# Side-chain swaps in a nanobody against a VapC toxin

The target is a type II toxin-antitoxin system VapC family toxin from Verrucomicrobiae.

Target sequence: MKVLVDSHIAVWWLDDPSRLSQRAREVIADPANEVFLSAATVWELGLKIAKGKLLMPVDFTDVLREDGFSDLPITVDHANASIHLPRHHGDPFDRLLIAQAIVDDLVLITRDAAMFEYELALLKG

Starting nanobody binder, numbered sequentially along its chain: EVQLVESGGGLVQAGGSLRLSCVASGITVEDYGLAWYRQPPGNERDWVATIVDDELRYADSVKGRFTVSRDNAKNTLYLQMNSLEPEDTATYYCWDHENRIWGQGTLVTVSS

Here is the predicted structure of the unmutated complex.
Amino acid sequence: MKVLVDSHIAVWWLDDPSRLSQRAREVIADPANEVFLSAATVWELGLKIAKGKLLMPVDFTDVLREDGFSDLPITVDHANASIHLPRHHGDPFDRLLIAQAIVDDLVLITRDAAMFEYELALLKG
Amino acid sequence: EVQLVESGGGLVQAGGSLRLSCVASGITVEDYGLAWYRQPPGNERDWVATIVDDELRYADSVKGRFTVSRDNAKNTLYLQMNSLEPEDTATYYCWDHENRIWGQGTLVTVSS
């Protein structure tokens, strides 16, 4: 399966995978699956690190790539789709992830209940 | 493999109550993201309610009148609908977010 992780899922995978659901851990660890890391997530986490709000290595993207995560760029279609989402979630980074998952037909791994208000493929993280 | 079977719909007068059930097989309601949707006649399908772990979320149009819950032993998701209004008339669907599977739906008709 093709999956996209949100920022909390990515942080938990790096810091303490036991905080993830058993199913999320199994899906991310399985080499038969494609696990994507969005440019939106890299940007969000990078901003938090720069502001001192998140203690994480600045090379966290390279660590995730070494774990087998594939890059997911933000396209114009992703940005446009995010604008047209219903107003269940106000965070622009999370709205981009939802849009990317819909447009690219990915299963978004998350524990944020607000994302479950949208009609898309979700796996409880 | 994955099946969702809704039941409990029917004809009810305005102000009345109904309890809908969604029985799941091939997944567990505790571990999966399940939601209730509804489709009014001639309209698009709308999100109604979601339960994720202990967090409950509701569409503004149903807050305070509808309650979503689950029974893990029966592998069943419920929607308790109180103070029903004619605009609640719709086919109600259970939705599995991970597998992108709909149930067959159960019709609720609220007469004035």

Every structure and outcome here comes from a computer model, so each is a plausible prediction that no experiment has checked.

## CDR1 and the rim of the interface

The first trial is G33R, in the binder's CDR1, where Gly33 only grazes target Phe116. Would you keep it or drop it? Drop it; predicted binding suffers badly. No reliable bound arrangement emerges, probably because a long, charged arginine cannot fit where glycine sat.

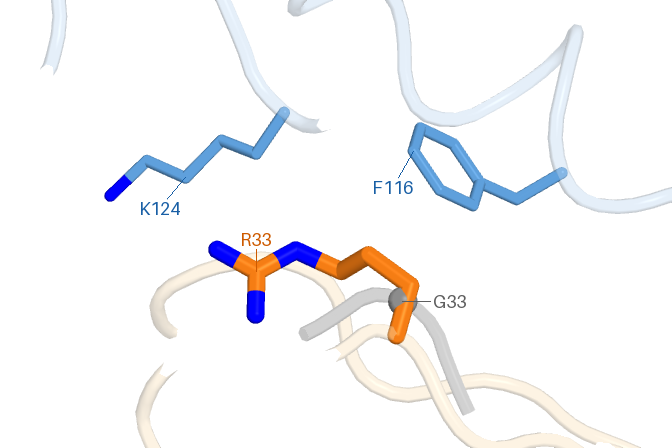
G33R near target Phe116 and Lys124, with the old side chain in gray, the new one in orange and target residues in blue. Here and below, any dashes link polar atoms that lie close in one sampled model; the discussion ignores those that don't recur across predictions.

D31E and R100K come together. The binder's Asp31 (CDR1) brushes target Lys124, while Arg100 (CDR3) forms a salt bridge with target Asp105 and rests against Ala121. Where does this variant land relative to the working design? On par, by prediction, so neither swap is adopted. Both preserve charge and contacts, which likely explains the tie.

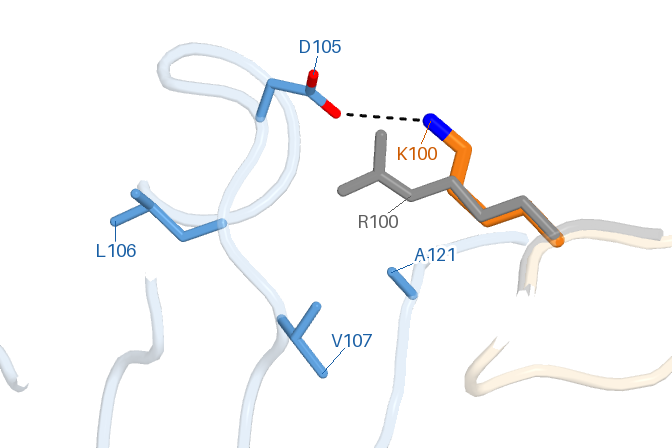
R100K beside target Asp105, Leu106, Val107 and Ala121.

E55L replaces a CDR2 glutamate lying against target Ala113. True or false: it should favor binding. False; it is predicted to disfavor binding strongly, and the complex becomes uncertain. Leucine would seem a good neighbor for alanine, so that contact does not explain the loss.

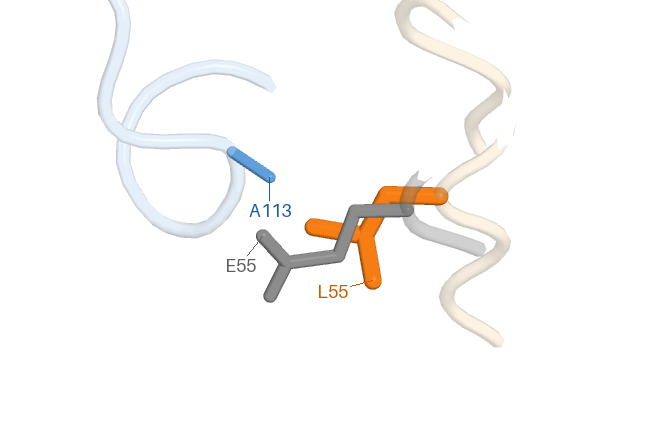
E55L beside target Ala113.

## Around target Phe116 and Glu117

H97Y alters CDR3. The binder's His97 hydrogen-bonds to the backbone of target Phe116 and Leu120, nestles against Phe116 and Leu122, and pairs backbone to backbone with Leu122. Is predicted binding diminished? Yes, diminished. Tyr97 retains everything except the bond to Leu120, and its larger ring may fit this spot poorly.

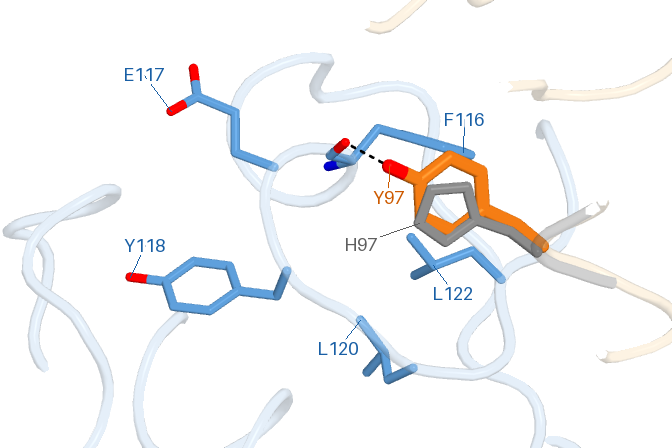
H97Y among target Phe116, Tyr118, Leu120 and Leu122.

T50S and R57H both fall in CDR2. Thr50 leans on target Phe116 and hydrogen-bonds to its backbone; Arg57 lies along target Ala113, Ala114 and Glu117, forming a salt bridge with the last. Gain, loss, or wash? A large predicted loss, with no dependable placement of the binder. Losing a methyl group and a positive charge could each matter, but this trial cannot separate them.

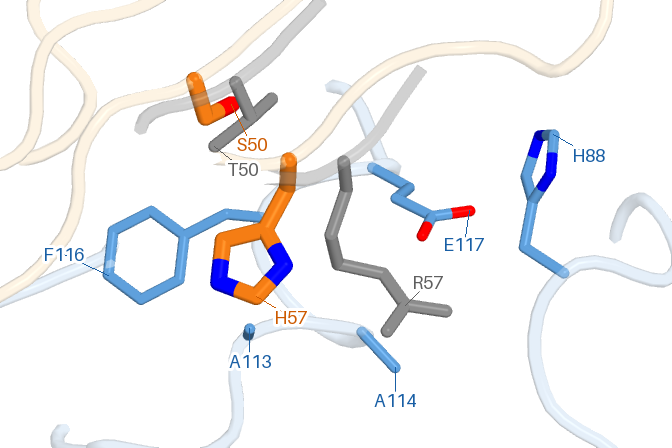
T50S and R57H near target Ala113, Ala114, Phe116 and Glu117.

With R57H alone, replacing that same partner of target Glu117, does the variant bind less well than the working design? Yes, less well in the model. His57 still touches target Ala113, but loses Ala114 and offers Glu117 a hydrogen bond in place of the salt bridge. Arginine's reach and charge probably both help. The drop is milder than for the pair, suggesting that Ser50 carries its own cost.

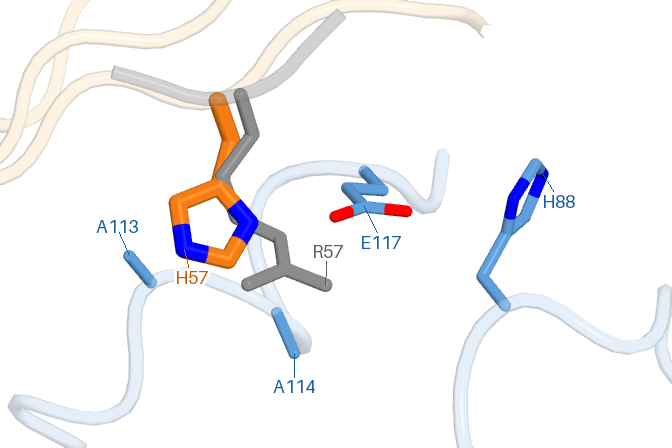
R57H near target Ala113, Ala114 and Glu117.

H97P returns to the histidine that bonds to the backbone of target Phe116 and Leu120. Keep it or drop it? Keep it; predicted binding improves, and Pro97 enters the working design. Those side-chain hydrogen bonds vanish, but contact with target Phe116 and Leu122 survives, as does the backbone pairing with Leu122. The binder's Asp31 also gains a backbone hydrogen bond to target Lys124. A compact ring that stiffens the loop seems to matter more than polar bonds, so tyrosine's trouble was more likely its bulk.

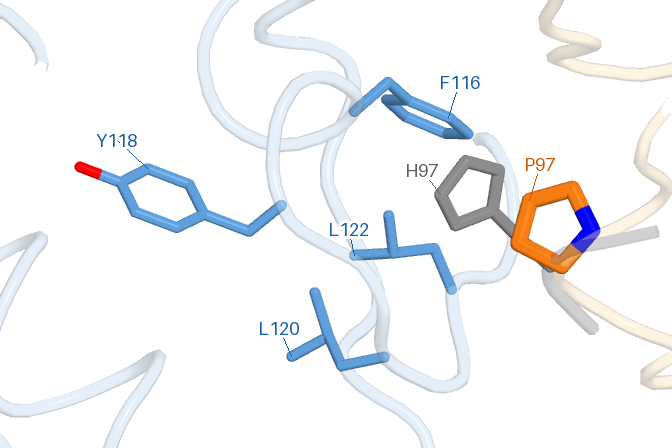
H97P among target Phe116, Tyr118, Leu120 and Leu122.

T50V removes the hydroxyl from the threonine that touches target Phe116 and bonds to its backbone. Where does it land against the working design? Above it in the prediction, so Val50 is carried forward. Valine gives up the hydrogen bond and sits against target Phe116 and Glu117. It has nearly threonine's shape, and its nonpolar surface probably suits the aromatic neighbor better.

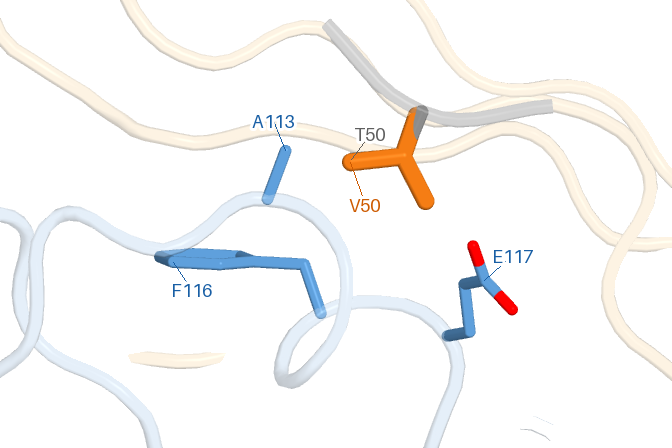
T50V near target Ala113, Phe116 and Glu117.

Y32L and V50R are tried together. At this stage the binder's Tyr32 (CDR1) only skims target Lys124, and Val50 contacts target Phe116 and Glu117. True or false: the pair should favor binding. False; predicted binding falls sharply, and no credible complex forms. Arginine may be too large for valine's place, though Leu32 could share the blame.

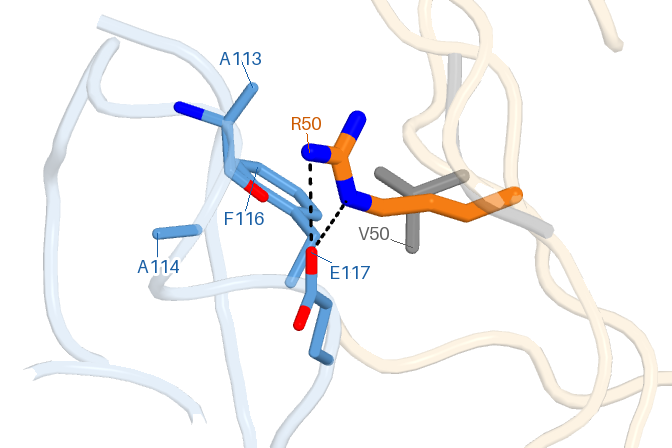
V50R near target Ala113, Ala114, Phe116 and Glu117.

## From target Ala113 to Arg23

E55F puts an aromatic ring in place of the binder glutamate next to target Ala113. Is predicted binding diminished? Yes, severely. Phe55 scarcely reaches the alanine. Both hydrophobic replacements fare badly, so glutamate's charge or polarity may matter in a way the contacts do not reveal.

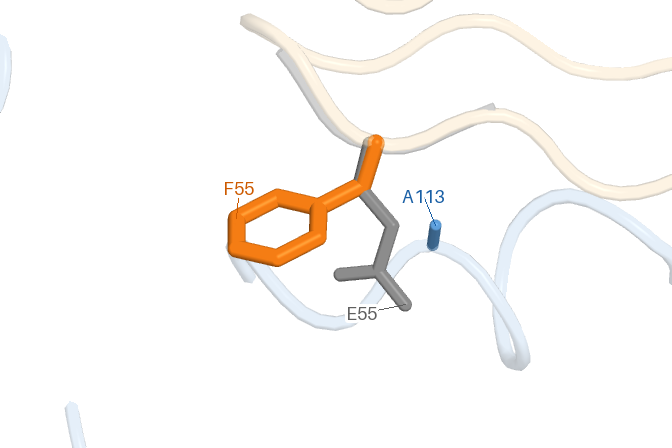
E55F beside target Ala113.

G33P comes with E98Y. The binder's Gly33 lightly touches target Phe116 and Lys124. Glu98, in CDR3, forms a salt bridge with target Arg23, meets Leu123 and pairs with the backbone of Leu122. Gain, loss, or wash? A predicted gain, and both swaps join the working design.

Pro33 now presses against target Phe116 and Lys124. Tyr98 keeps the backbone pairing and trades the salt bridge for contact with target Met1, Arg23, Leu122 and Leu123. Elsewhere, Val50 loses touch with target Glu117, while Val52 and Asp53 let go of target Arg111. Closer packing may be responsible, but this trial alone credits neither swap.

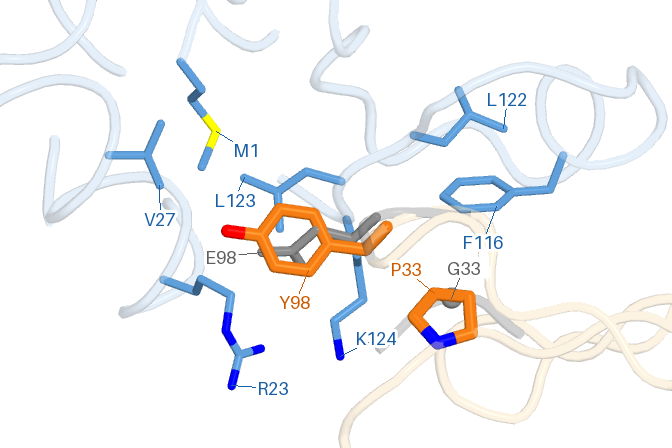
G33P and E98Y with target Met1, Arg23, Phe116, Leu122, Leu123 and Lys124.

Y98E reverses just one of those swaps, removing the tyrosine spread over target Met1, Arg23, Leu122 and Leu123. Does it bind less well than the working design? No, about as well by prediction, and Tyr98 stays. Glu98 restores the salt bridge to target Arg23 and holds on to Leu123 and the backbone pairing. The two side chains seem interchangeable, which points to Pro33 as the source of the previous gain, probably by filling a small gap and stiffening CDR1.

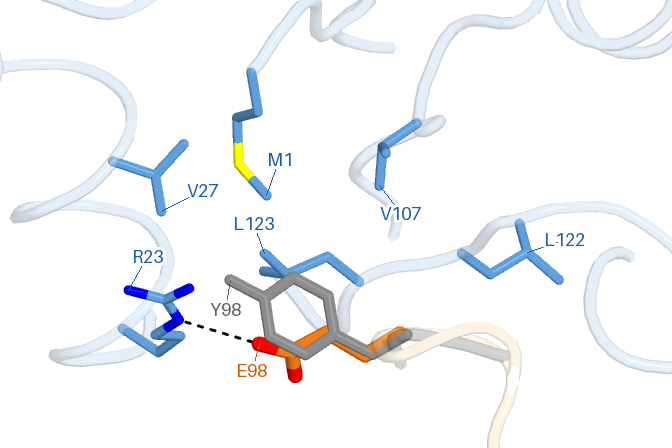
Y98E near target Met1, Arg23, Leu122 and Leu123.

## The central patch and its neighbors

V52F enlarges a CDR2 valine tucked among target Ala113, Phe116 and Lys124. Keep it or drop it? Drop it; predicted binding suffers greatly. The model finds no convincing way to seat the binder, likely because the ring overfills a space that valine already occupies.

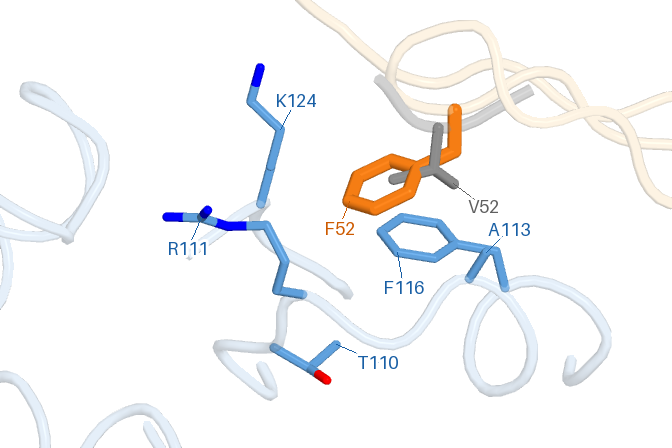
V52F among target Arg111, Ala113, Phe116 and Lys124.

Y32F is paired with R100A. The binder's Tyr32 now lies against target Arg23 and hydrogen-bonds to it, while Arg100 forms a salt bridge with target Asp105 and touches Ala121. Where does this variant land? Below the working design in predicted binding. Phe32 stays against Arg23 without the hydrogen bond, and Ala100 has no lasting contact with the target. Either missing polar link could account for the drop.

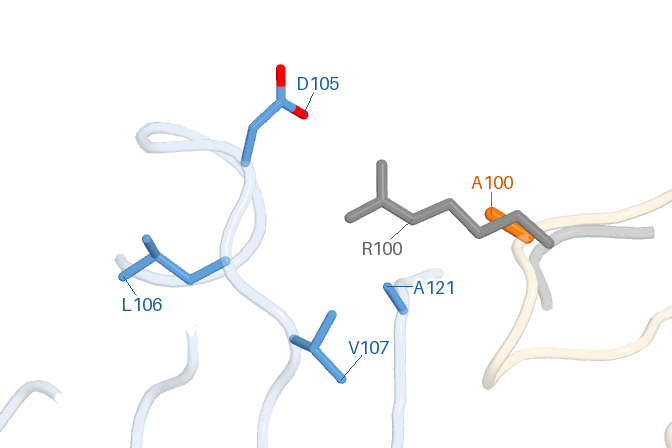
R100A near target Asp105, Leu106, Val107 and Ala121.

P97W replaces the binder proline that meets target Phe116 and Leu122 and pairs with the Leu122 backbone. True or false: it should favor binding. False; the model strongly disfavors it. Trp97 keeps those contacts and adds a hydrogen bond to the backbone of target Tyr118. The binder's Glu30, Trp47 and Asp53 also gain contacts, but its Tyr37 loses hold of target Glu119 and its Tyr98 leaves target Arg23. The bulky ring probably shifts the whole interface, at a cost the new contacts cannot repay.

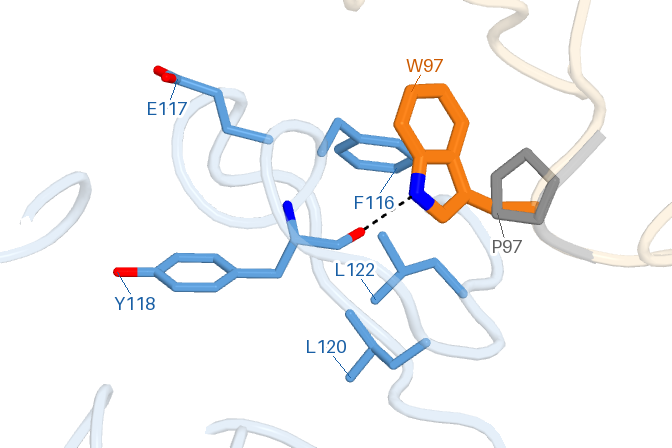
P97W among target Phe116, Tyr118, Leu120 and Leu122.

P33Q comes with W95L. The binder's Pro33 rests on target Phe116 and Lys124, and Trp95 (CDR3) just grazes target Leu120. Is predicted binding diminished? Yes, by a wide margin. Gln33 touches the same residues as proline, while Leu95 makes no stable contact. Tyr98 picks up target Val107, and Arg57 loses its packing against target Glu117. The contacts explain little; the cause may be lost proline rigidity, lost support from tryptophan, or both.

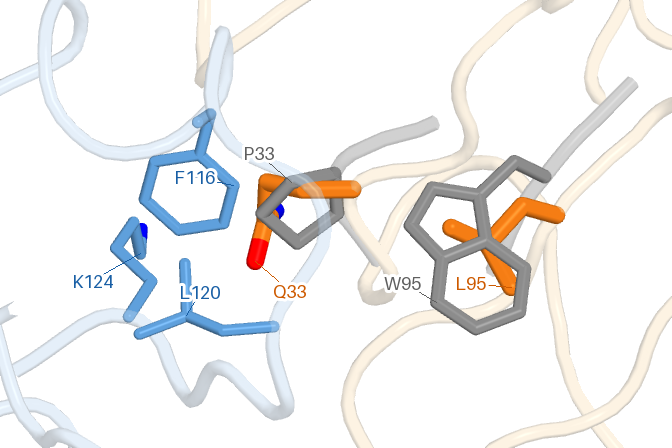
P33Q and W95L near target Phe116, Leu120 and Lys124.

V50L and V52Q change both CDR2 valines that touch target Phe116, with Val52 also meeting target Ala113 and Lys124. Gain, loss, or wash? A heavy predicted loss, leaving no trustworthy bound structure. Both replacements are longer and lack valine's branch near the backbone, so crowding is plausible, though neither can be singled out.

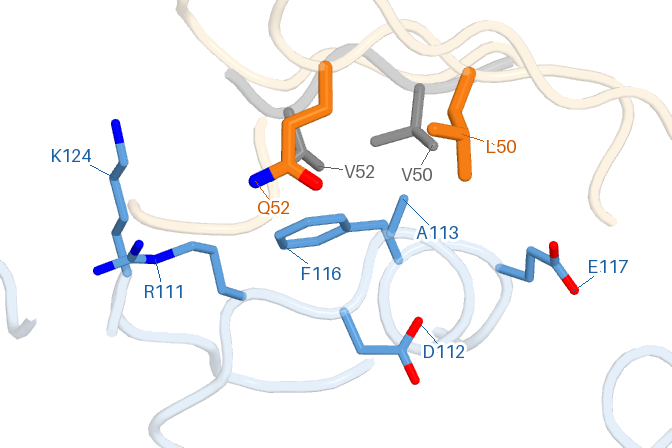
V50L and V52Q near target Ala113, Phe116, Glu117 and Lys124.

## Target Arg23 and Lys124

Y32R replaces the binder tyrosine that lies against target Arg23 and hydrogen-bonds to it. Does it bind less well than the working design? Yes, less well according to the model. Arg32 gives up those interactions and brings a positive charge close to the target's arginine, so repulsion is a likely contributor.

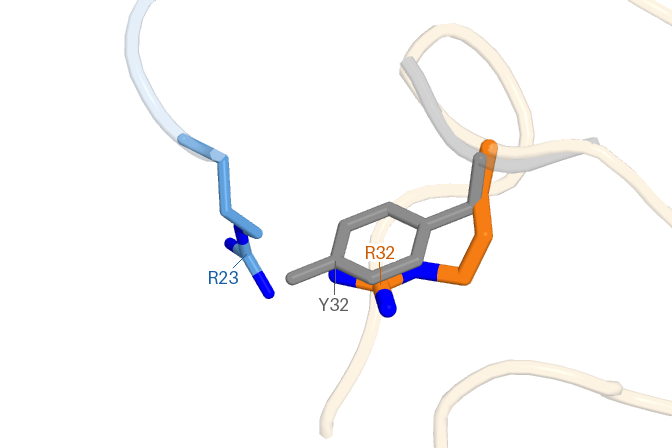
Y32R beside target Arg23.

D53E lengthens a CDR2 aspartate that touches target Lys124 and forms a salt bridge with it. Keep it or drop it? Drop it; predicted binding suffers. Glu53 preserves both interactions, and the binder's Tyr98 gains contact with target Val107, so the contacts do not explain the result. The longer side chain may simply be harder to hold in place.

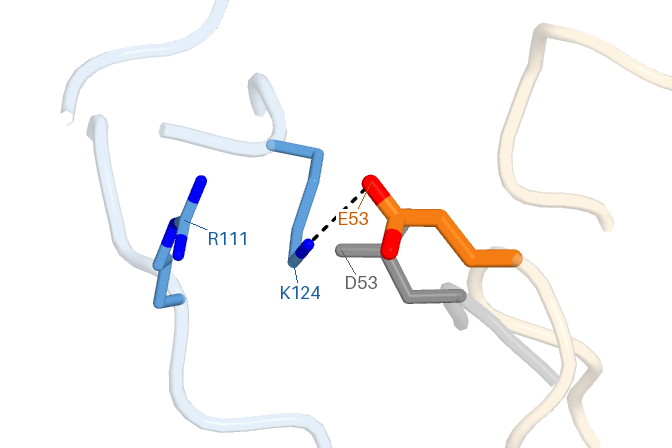
D53E near target Arg111 and Lys124.

## What this target wants from a binder

The best design carries G33P, T50V, H97P and E98Y. It is predicted to bind far better than the starting nanobody, with a confidently modelled interface.

Final sequence: EVQLVESGGGLVQAGGSLRLSCVASGITVEDYPLAWYRQPPGNERDWVAVIVDDELRYADSVKGRFTVSRDNAKNTLYLQMNSLEPEDTATYYCWDPYNRIWGQGTLVTVSS

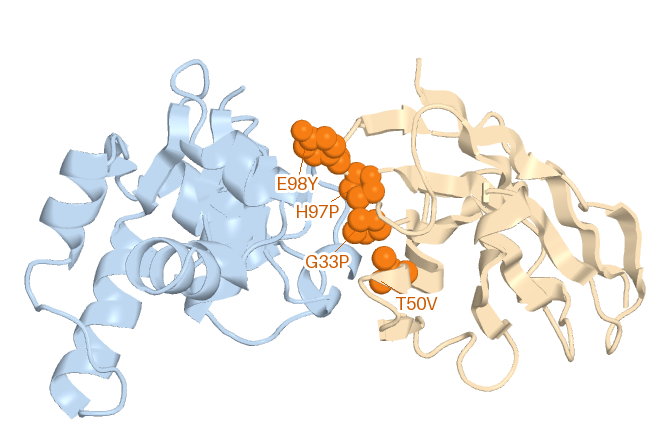
The whole final complex, with the target in pale blue, the binder in pale orange and side chains that differ from the start as orange spheres.

The predictions favor compact, nonpolar side chains around target Phe116: the binder's Pro33, Val50, Val52 and Pro97. At positions 50 and 97, a close fit appears to be worth more than a side-chain hydrogen bond.

Around that center, they favor complementary polar partners. The binder's Arg57 pairs with target Glu117, Asp53 with target Lys124, Tyr32 with target Arg23, and Arg100 with target Asp105, where lysine also seems acceptable. Position 98 takes tyrosine or glutamate, and the backbones of 97 and 98 both pair with target Leu122. In the binder's framework, Tyr37 and Trp102 meet target Glu119 and Trp47 meets target His88 and Glu117, though no trial varies them.

The predictions argue against bulk near target Phe116, such as arginine at binder position 33, phenylalanine at 52, or tyrosine or tryptophan at 97. They also disfavor a positive charge at 32, histidine at 57, a longer acid at 53, and leucine or phenylalanine in place of Glu55.